The binder covered a mostly helical surface of a phosphorylase b kinase regulatory subunit, where nonpolar side chains lay among polar groups and bordering loops. All structures were computed, and every verdict on binding was a prediction from a modelled interface, not a measurement.

Target sequence: MRSRSNSGVRLDGYARLVHQTILCHQNPVTGLLPASYDQKDAWVRDNVYSILAVWGLGLAYRKNADRDEDKAKAYELEQSVVKLMRGLLHCMIRQVDKVESFKYSQSTKDSLHAKYNTKTCATVVGDDQWGHLQLDATSVYLLFLAQMTASGLHIIHSLDEVNFIQNLVFYIEAAYKTADFGIWERGDKTNQGISELNASSVGMAKVIFLALFVPTVG

Starting binder: GARTILELARRLAARNPKYGGEFLFFDATIHVAIFAKKKGSPRLREIAKILAMITLDMIDDFDDDDDDDEDLREFKRLFKRFVRRFLNS

This is the structural model for those sequences.
Amino acid sequence: MRSRSNSGVRLDGYARLVHQTILCHQNPVTGLLPASYDQKDAWVRDNVYSILAVWGLGLAYRKNADRDEDKAKAYELEQSVVKLMRGLLHCMIRQVDKVESFKYSQSTKDSLHAKYNTKTCATVVGDDQWGHLQLDATSVYLLFLAQMTASGLHIIHSLDEVNFIQNLVFYIEAAYKTADFGIWERGDKTNQGISELNASSVGMAKVIFLALFVPTVG
Amino acid sequence: GARTILELARRLAARNPKYGGEFLFFDATIHVAIFAKKKGSPRLREIAKILAMITLDMIDDFDDDDDDDEDLREFKRLFKRFVRRFLNS
Repeated sequence: MRSRSNSGVRLDGYARLVHQTILCHQNPVTGLLPASYDQKDAWVRDNVYSILAVWGLGLAYRKNADRDEDKAKAYELEQSVVKLMRGLLHCMIRQVDKVESFKYSQSTKDSLHAKYNTKTCATVVGDDQWGHLQLDATSVYLLFLAQMTASGLHIIHSLDEVNFIQNLVFYIEAAYKTADFGIWERGDKTNQGISELNASSVGMAKVIFLALFVPTVG
Repeated sequence: GARTILELARRLAARNPKYGGEFLFFDATIHVAIFAKKKGSPRLREIAKILAMITLDMIDDFDDDDDDDEDLREFKRLFKRFVRRFLNS
């Protein structure tokens, strides 16, 4: 057993924080996280951003690798990441009819909800914070799904799930071209950075998914 | 600002496959920090700070094989400035 490096000691400190702040709140069945200390429902964007800290810690443990336990820790963290990303996938799959309808209607009423019950993956109906984060939340999910998959995480398990992800890309492309921004976050002049991140996110996700999902010669 | 950092990250990721995962992760950190500052709950802000601290450690340990790469030097400078400013906010 090697001695613990200074980097390893720092990582162990981060692991305690990540557990206390994030992982101890993860639903053991759905993999979903509550949005905040006060709000028990899962928001897509908050979930994805929270699990990025878990994924980053996993990457750092793999790079540091003082001990075999560091590799095991990275794997454990990666399993929590996969569980969360699959939980969100299941939430969105329940809304497949909206994704299909939007291709034809291009209406905000056919937009994905971005808030779910952490126990059941069901959409939360009647929330006043509804809708204004749905497109950018979906874009963020697709971006990080693509990045995590390119990094080697096995999140997508079946052809049906691949087909659904392809439909999500089409959904976002159609929504981006729509002049109706009712489901995007609307702010004053400070929103421009968020819009730019969303456009960038869709572009990167398309490139990565095309590389990953282009059929091999059969 | 953030636009310039993201553009550099993409160029560096395209030129340096050995750093692809790290640049993707740094890109993600910028996304989280911007959202957490503008719209984040107290928990999300705390999480963003944890992520920011992890990324600063990673970029400080970053392999210097490409010390002569001006884009990499500029990216490190801008990224560290952005993240440190976020941590102090």

Each mutant was made from the working design, the best binder up to that point, and compared with it.

## Mutant 1

In Glu22→Trp/Val32→Ile, the binder's Glu22 had made no steady contact, while Val32 had rested on target Tyr49. Predicted engagement of the target persisted essentially unchanged. Trp22 lay against target Lys63 and Ile32 added target Leu52, but binder Leu51 lost that same leucine, so contacts may simply have been redistributed.

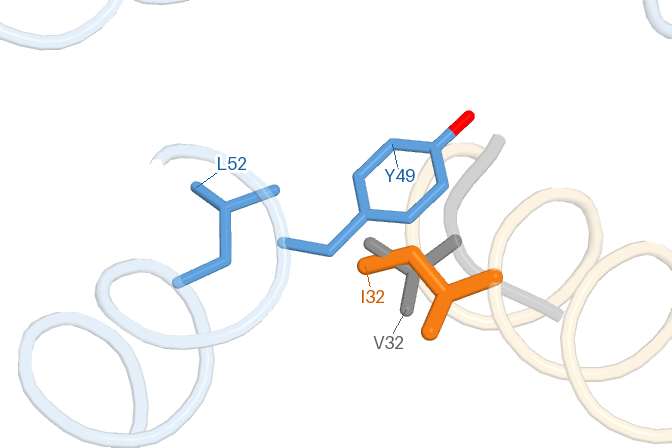
Val32→Ile beside target Tyr49 and Leu52, with the old side chain gray, the new one orange and target residues blue. Each close-up shows one of several predicted models, with close polar atoms joined by dashes; only those that persist from model to model count as bonds in the text.

## Mutant 2

The next change was Ile47→Glu/Phe62→Asp. Ile47 had packed against target Thr21, Ile22 and Ser50, and Phe62 had grazed target Lys63. The computed outcome was no real change. Glu47 kept those neighbours and hydrogen-bonded to Ser50, perhaps offsetting the cost of burying a charge. Asp62 found no steady partner.

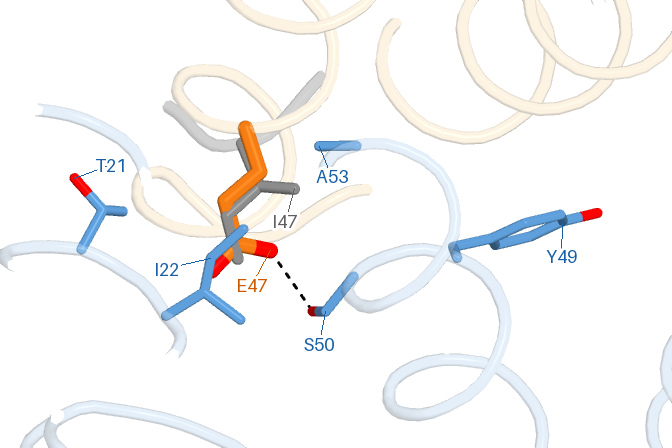
Ile47→Glu among target Thr21, Ile22 and Ser50.

## Mutant 3

Ser41→Phe/Ile54→Tyr altered a loop serine that brushed target Ala35 and Ser36, and an isoleucine seated on target Tyr14 and Leu57. Impaired binding was predicted. Phe41 scarcely reached target Asp46, while Tyr54 lay on target Gly56 and Ala60 instead of its former partners, suggesting that the ring fitted the original seat poorly.

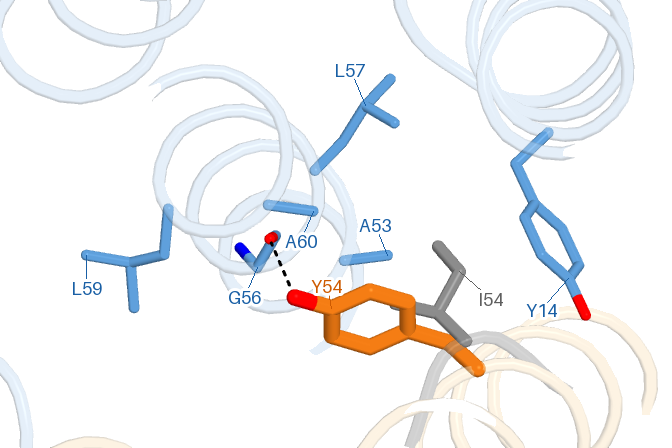
Ile54→Tyr with target Tyr14, Gly56, Leu57 and Ala60.

## Mutant 4

In Lys39→Tyr/Asp61→Pro, the lysine had lacked a steady partner and the aspartate had grazed target Lys63. Modelled engagement intensified, and this became the working design. Tyr39 packed on target Thr190 and hydrogen-bonded to the backbone there and at Lys189, plausibly anchoring that loop. Pro61 made no lasting contact, but binder Glu22 gained a salt bridge to Lys63, so either swap could have contributed.

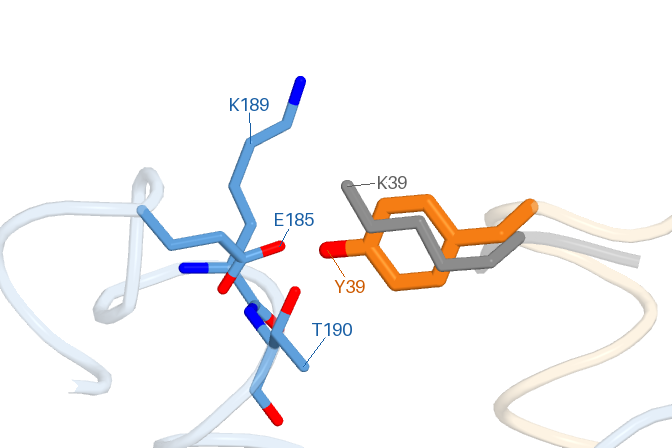
Lys39→Tyr beside target Lys189 and Thr190.

## Mutant 5

Ser41→Trp/Arg43→Met replaced the lightly touching serine and an arginine that bonded to the backbone of target Thr21 and Pro34 and packed on Ser36 and Tyr37. The predicted outcome was a steep decline. Met43 kept only Ser36, Trp41 skimmed target Glu185 and Arg186, and binder Glu46 lost its bonds to Thr21 and Tyr37. Dismantling this polar network was a likely cause.

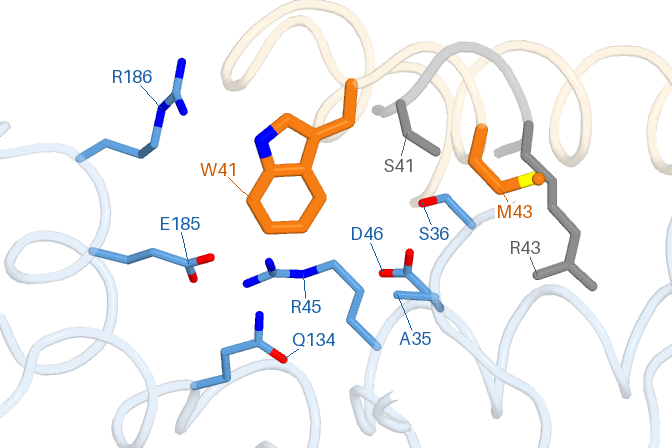
Arg43→Met and Ser41→Trp near target Ala35, Ser36, Glu185 and Arg186.

## Mutant 6

The binder was changed by Glu22→Lys/Ser41→Asp/Ile54→Phe. Glu22 had paired with target Lys63, Ser41 had brushed target Ala35 and Ser36, and Ile54 had sat on target Tyr14, Gly56 and Leu57. Severe impairment followed in the prediction, and the binder could not be placed reliably. Charge repulsion at 22 and crowding at 54 were possible, but no trustworthy contacts could confirm either.

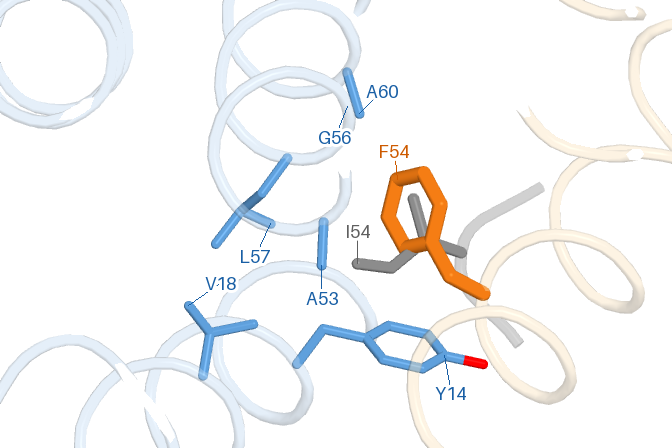
Ile54→Phe with target Tyr14, Gly56 and Leu57.

## Mutant 7

In Arg3→Lys/Phe62→Ile, the arginine had formed a salt bridge with target Glu196, and the phenylalanine had no steady contact. Computed engagement stayed about level. Lys3 only grazed Glu196 and Ile62 remained unengaged. The bridge appeared dispensable, although new bonds elsewhere, including binder Asp27 to target Gln147, may have compensated.

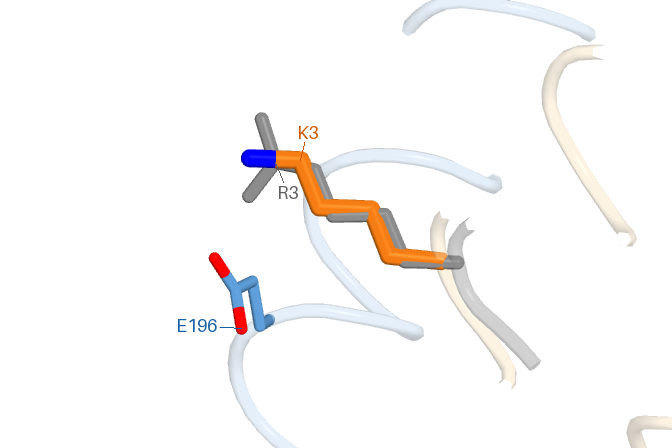
Arg3→Lys near target Glu196, with the old binder laid onto the new pose.

## Mutant 8

Glu22→Asp/Val32→Met changed the partners of target Lys63 and Tyr49, respectively. The modelled outcome was a decline. Asp22 kept the salt bridge and Met32 added target Leu52, while binder Glu46 lost target Thr21. Since that loss also occurred in mutant 7, the contacts offered no clear explanation.

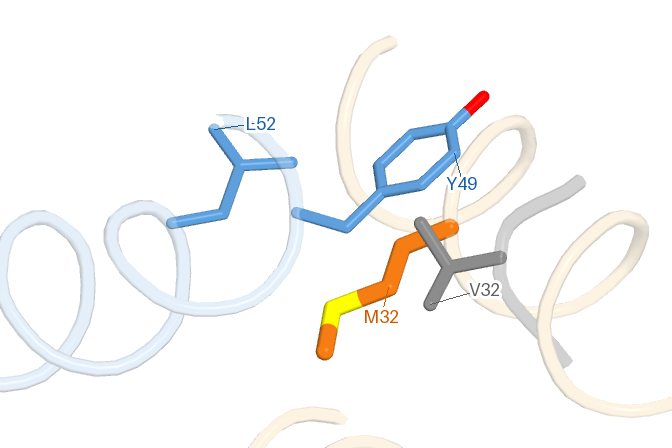
Val32→Met beside target Tyr49 and Leu52.

## Mutant 9

The swaps Val32→Tyr/Ile54→Leu replaced the valine on target Tyr49 and the isoleucine on target Tyr14, Gly56 and Leu57. What followed was a large predicted impairment. Tyr32 still met Tyr49, but binder Phe35 no longer did, and Leu54 retained only Leu57. The bulky ring at 32 may have disturbed the seating of both helices.

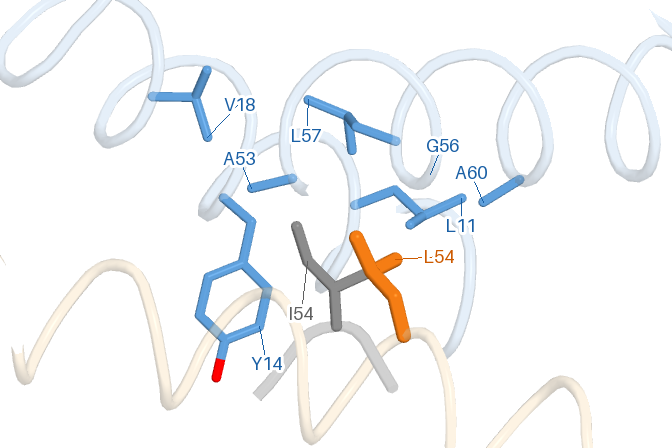
Ile54→Leu with target Tyr14, Gly56 and Leu57.

## Mutant 10

Arg3→Met/Arg43→Phe removed the arginines bonded to target Glu196 and to the backbone of target Thr21 and Pro34. Predicted engagement waned, and the binder shifted. Met3 barely reached target Ser200, while Phe43 lay along target Ala35, Ser36 and Tyr37. Binder Glu46 and Ile47 both left Thr21, suggesting that ring packing did not fully replace the polar anchoring.

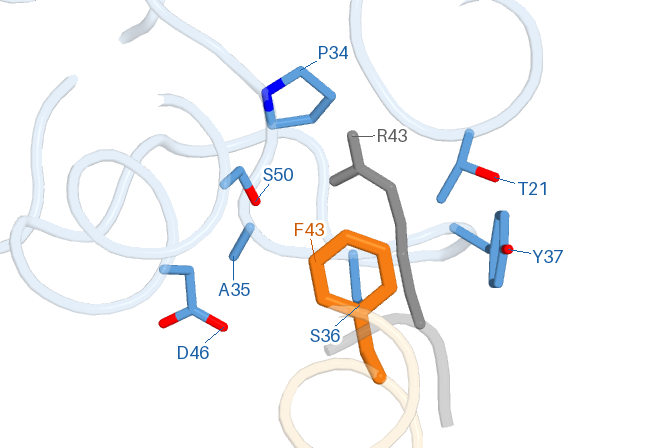
Arg43→Phe with target Thr21, Pro34, Ala35, Ser36 and Tyr37.

## Mutant 11

Val32→Leu/Arg43→His again altered the valine on target Tyr49 and the arginine bonded to the target backbone. The computed outcome was no appreciable change. Leu32 stayed on Tyr49, and His43 packed against target Thr21, Ser36 and Tyr37. Arginine's backbone bonds thus seemed replaceable when a polar ring covered much of the same ground.

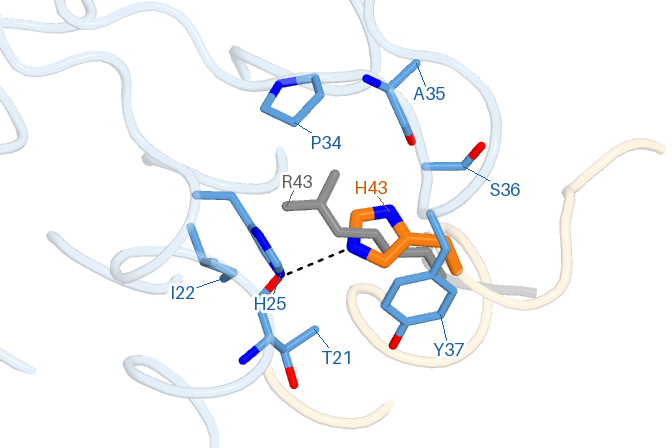
Arg43→His among target Thr21, Ser36 and Tyr37.

## Mutant 12

In Ala28→Val/Arg43→Thr, the alanine had touched target Phe144, and the arginine had spanned target Thr21, Pro34, Ser36 and Tyr37. Marked impairment was predicted. Val28 kept Phe144, but Thr43 reached only Ser36, and binder Glu46 lost its bond to Tyr37. Threonine was probably too short, though crowding by valine could not be excluded.

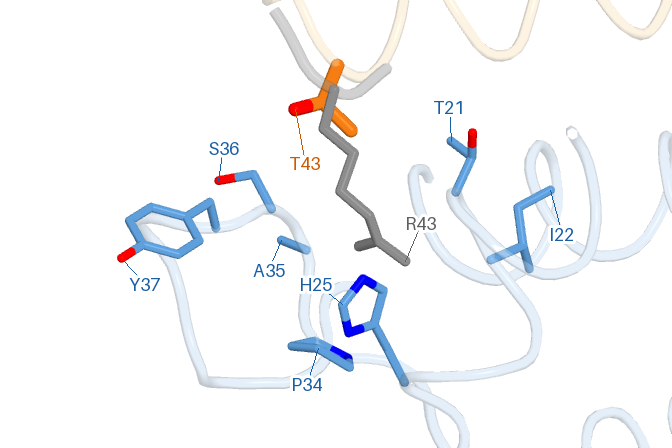
Arg43→Thr with target Thr21, Pro34, Ser36 and Tyr37.

## Mutant 13

Leu44→Ile/Ile47→Thr/Ile50→Phe altered the binder's third helix. Leu44 had skimmed target Asp46, Tyr49 and Ser50; Ile47 had packed on target Thr21, Ile22 and Ser50; and Ile50 had covered target Leu17 and Thr21. Modelled engagement waned sharply. The binder moved, with Ile44 on Tyr49, Thr47 hardly touching it, and Phe50 against target Tyr14, Leu17, Val18 and Ala53. Moving bulk from 47 to 50 may have unseated the helix.

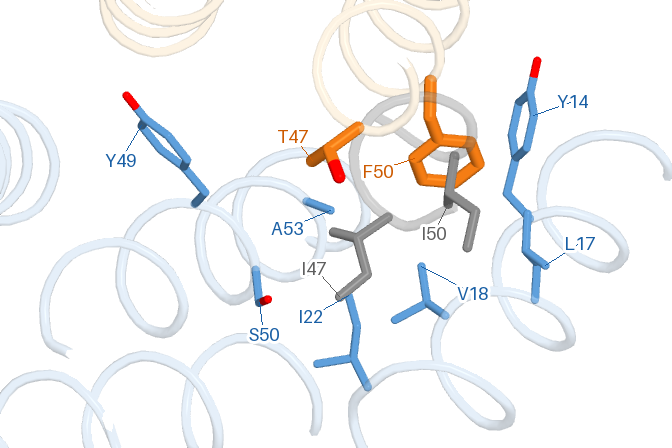
Ile50→Phe and Ile47→Thr near target Tyr14, Leu17, Val18, Ile22 and Tyr49.

## Mutant 14

In Phe35→Asp/Lys38→Asn/Leu51→Ile, Phe35 had lain on target Arg45 and Tyr49, Lys38 had no steady partner, and Leu51 had covered target Leu52 and Ala53. The predicted outcome was an improvement, giving a new working design. Asp35 kept both neighbours, adding a salt bridge to Arg45 and a hydrogen bond to Tyr49. Asn38 met target Ile194, and Ile51 preserved the leucine's contacts. Polar pairing at 35 was a plausible cause, though it was never tested alone.

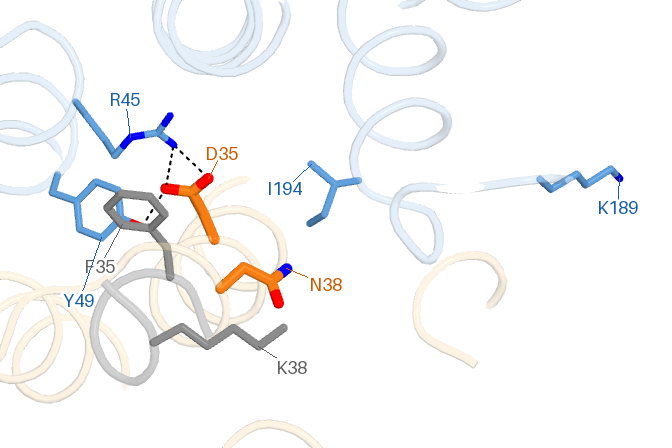
Phe35→Asp and Lys38→Asn with target Arg45, Tyr49 and Ile194.

## Mutant 15

Asp27→Ser/Ile51→Trp replaced an aspartate hydrogen-bonded to target Gln147 and the isoleucine on target Leu52 and Ala53. Computed binding was heavily impaired. Ser27 lost contact, while Trp51 kept both neighbours and bonded to the Leu52 backbone. Binder Phe25 and Ala28 left Leu52, and His31 left target Leu143, as though the large indole had pushed the second helix away.

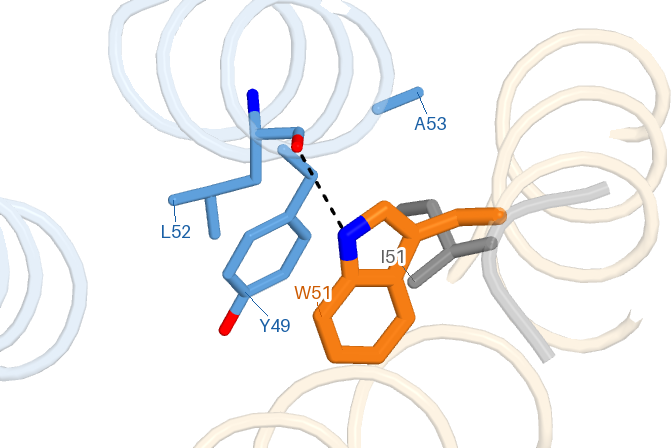
Ile51→Trp beside target Leu52 and Ala53.

## Mutant 16

In Arg10→Thr/Met53→Arg/Ile54→Val, the binder's Arg10 had bonded to target Ser200 and packed on Met204, while the other two rested on target Tyr14. Predicted engagement fell steeply. Arg53 and Val54 still met Tyr14, but Thr10 lost Ser200 and only grazed Met204. Lost reach at 10 was one likely factor among the simultaneous swaps.

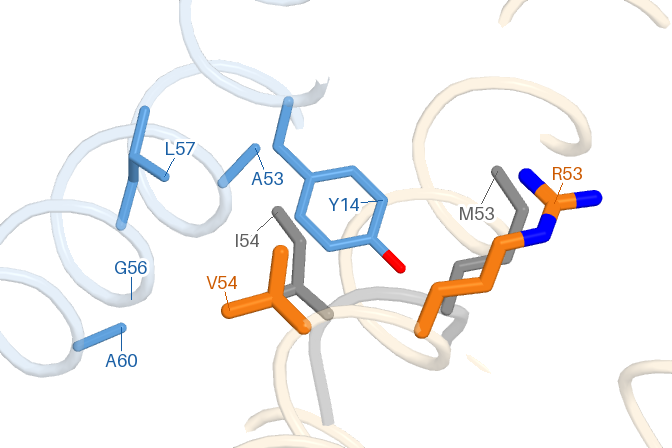
Ile54→Val and Met53→Arg near target Tyr14.

## Mutant 17

Leu24→Glu/Ile54→Trp changed a leucine that packed on target Gln147 and bonded to it through its own backbone, and the isoleucine on target Tyr14. The modelled outcome was a decline. Both new residues kept their neighbours, but that backbone bond vanished, as did binder Arg10's bond to target Ser200. A poorly accommodated charge or an oversized ring could have been responsible.

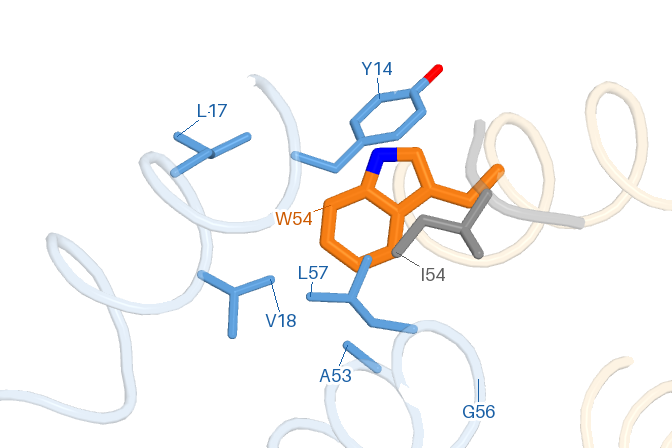
Ile54→Trp with target Tyr14, Gly56 and Leu57.

## Mutant 18

The binder was changed by Ile54→Leu/Pro61→Gln. Ile54 had touched only target Tyr14, and Pro61 had no steady partner. Enhanced binding was predicted, and both swaps were kept. Leu54 spanned target Tyr14, Gly56 and Leu57, Gln61 brushed target Ser7, and binder Lys18, Tyr19 and Glu22 engaged target Lys63. Leucine may have filled its site better, or removing proline may have relaxed the helix end. Given mutant 9, any benefit of leucine apparently depended on its surroundings.

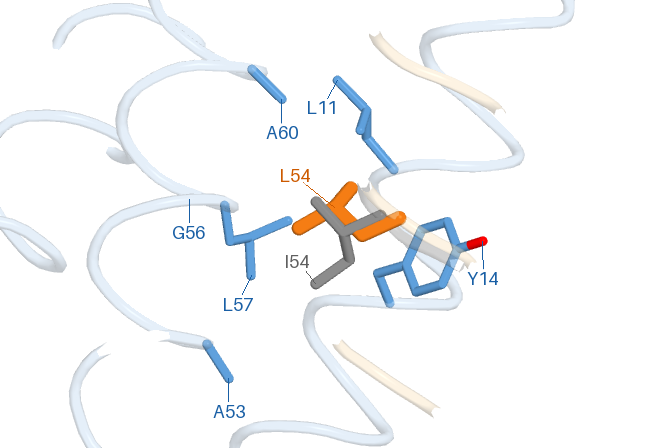
Ile54→Leu among target Tyr14, Gly56 and Leu57.

## The resulting design

Mutant 18 was the best overall, with a confidently modelled interface and far better predicted binding than the start. It carried Phe35→Asp/Lys38→Asn/Lys39→Tyr/Leu51→Ile/Ile54→Leu/Asp61→Gln.

Final binder: GARTILELARRLAARNPKYGGEFLFFDATIHVAIDAKNYGSPRLREIAKIIAMLTLDMIDQFDDDDDDDEDLREFKRLFKRFVRRFLNS

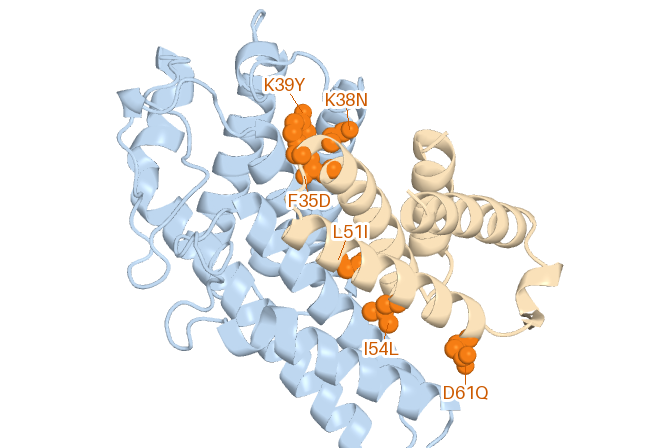
The final complex, with the target pale blue, the binder pale orange and side chains that differ from the start as orange spheres.

The predictions favored a nonpolar core on the binder's second and third helices: Phe25 against target Leu52, Trp55, Gly56 and Leu59, small Ala28 against target Phe144, and aliphatic side chains at 32, 51 and 54 against target Tyr49, Leu52 and Tyr14. Valine, isoleucine and leucine were all tolerated at 32. Every mutant with an aromatic ring at 32, 50, 51 or 54 fared worse, although each carried other swaps too.

Around this core, the models favored matched polar groups. Binder Asp35 paired with target Arg45 and Tyr49 despite the nearby like charge of target Asp136, Asp27 with target Gln147, and Asp57 with target Arg10 and Tyr14. Binder Tyr39 ended against target Arg186 and Asn191, and binder Arg10 reached target Ser200. Position 43 suited arginine or histidine near target Thr21 and Ser36. The swaps to avoid, on these predictions, were those that put methionine, phenylalanine or threonine at 43, shortened the side chains at 10 or 27, or forced large rings into the core.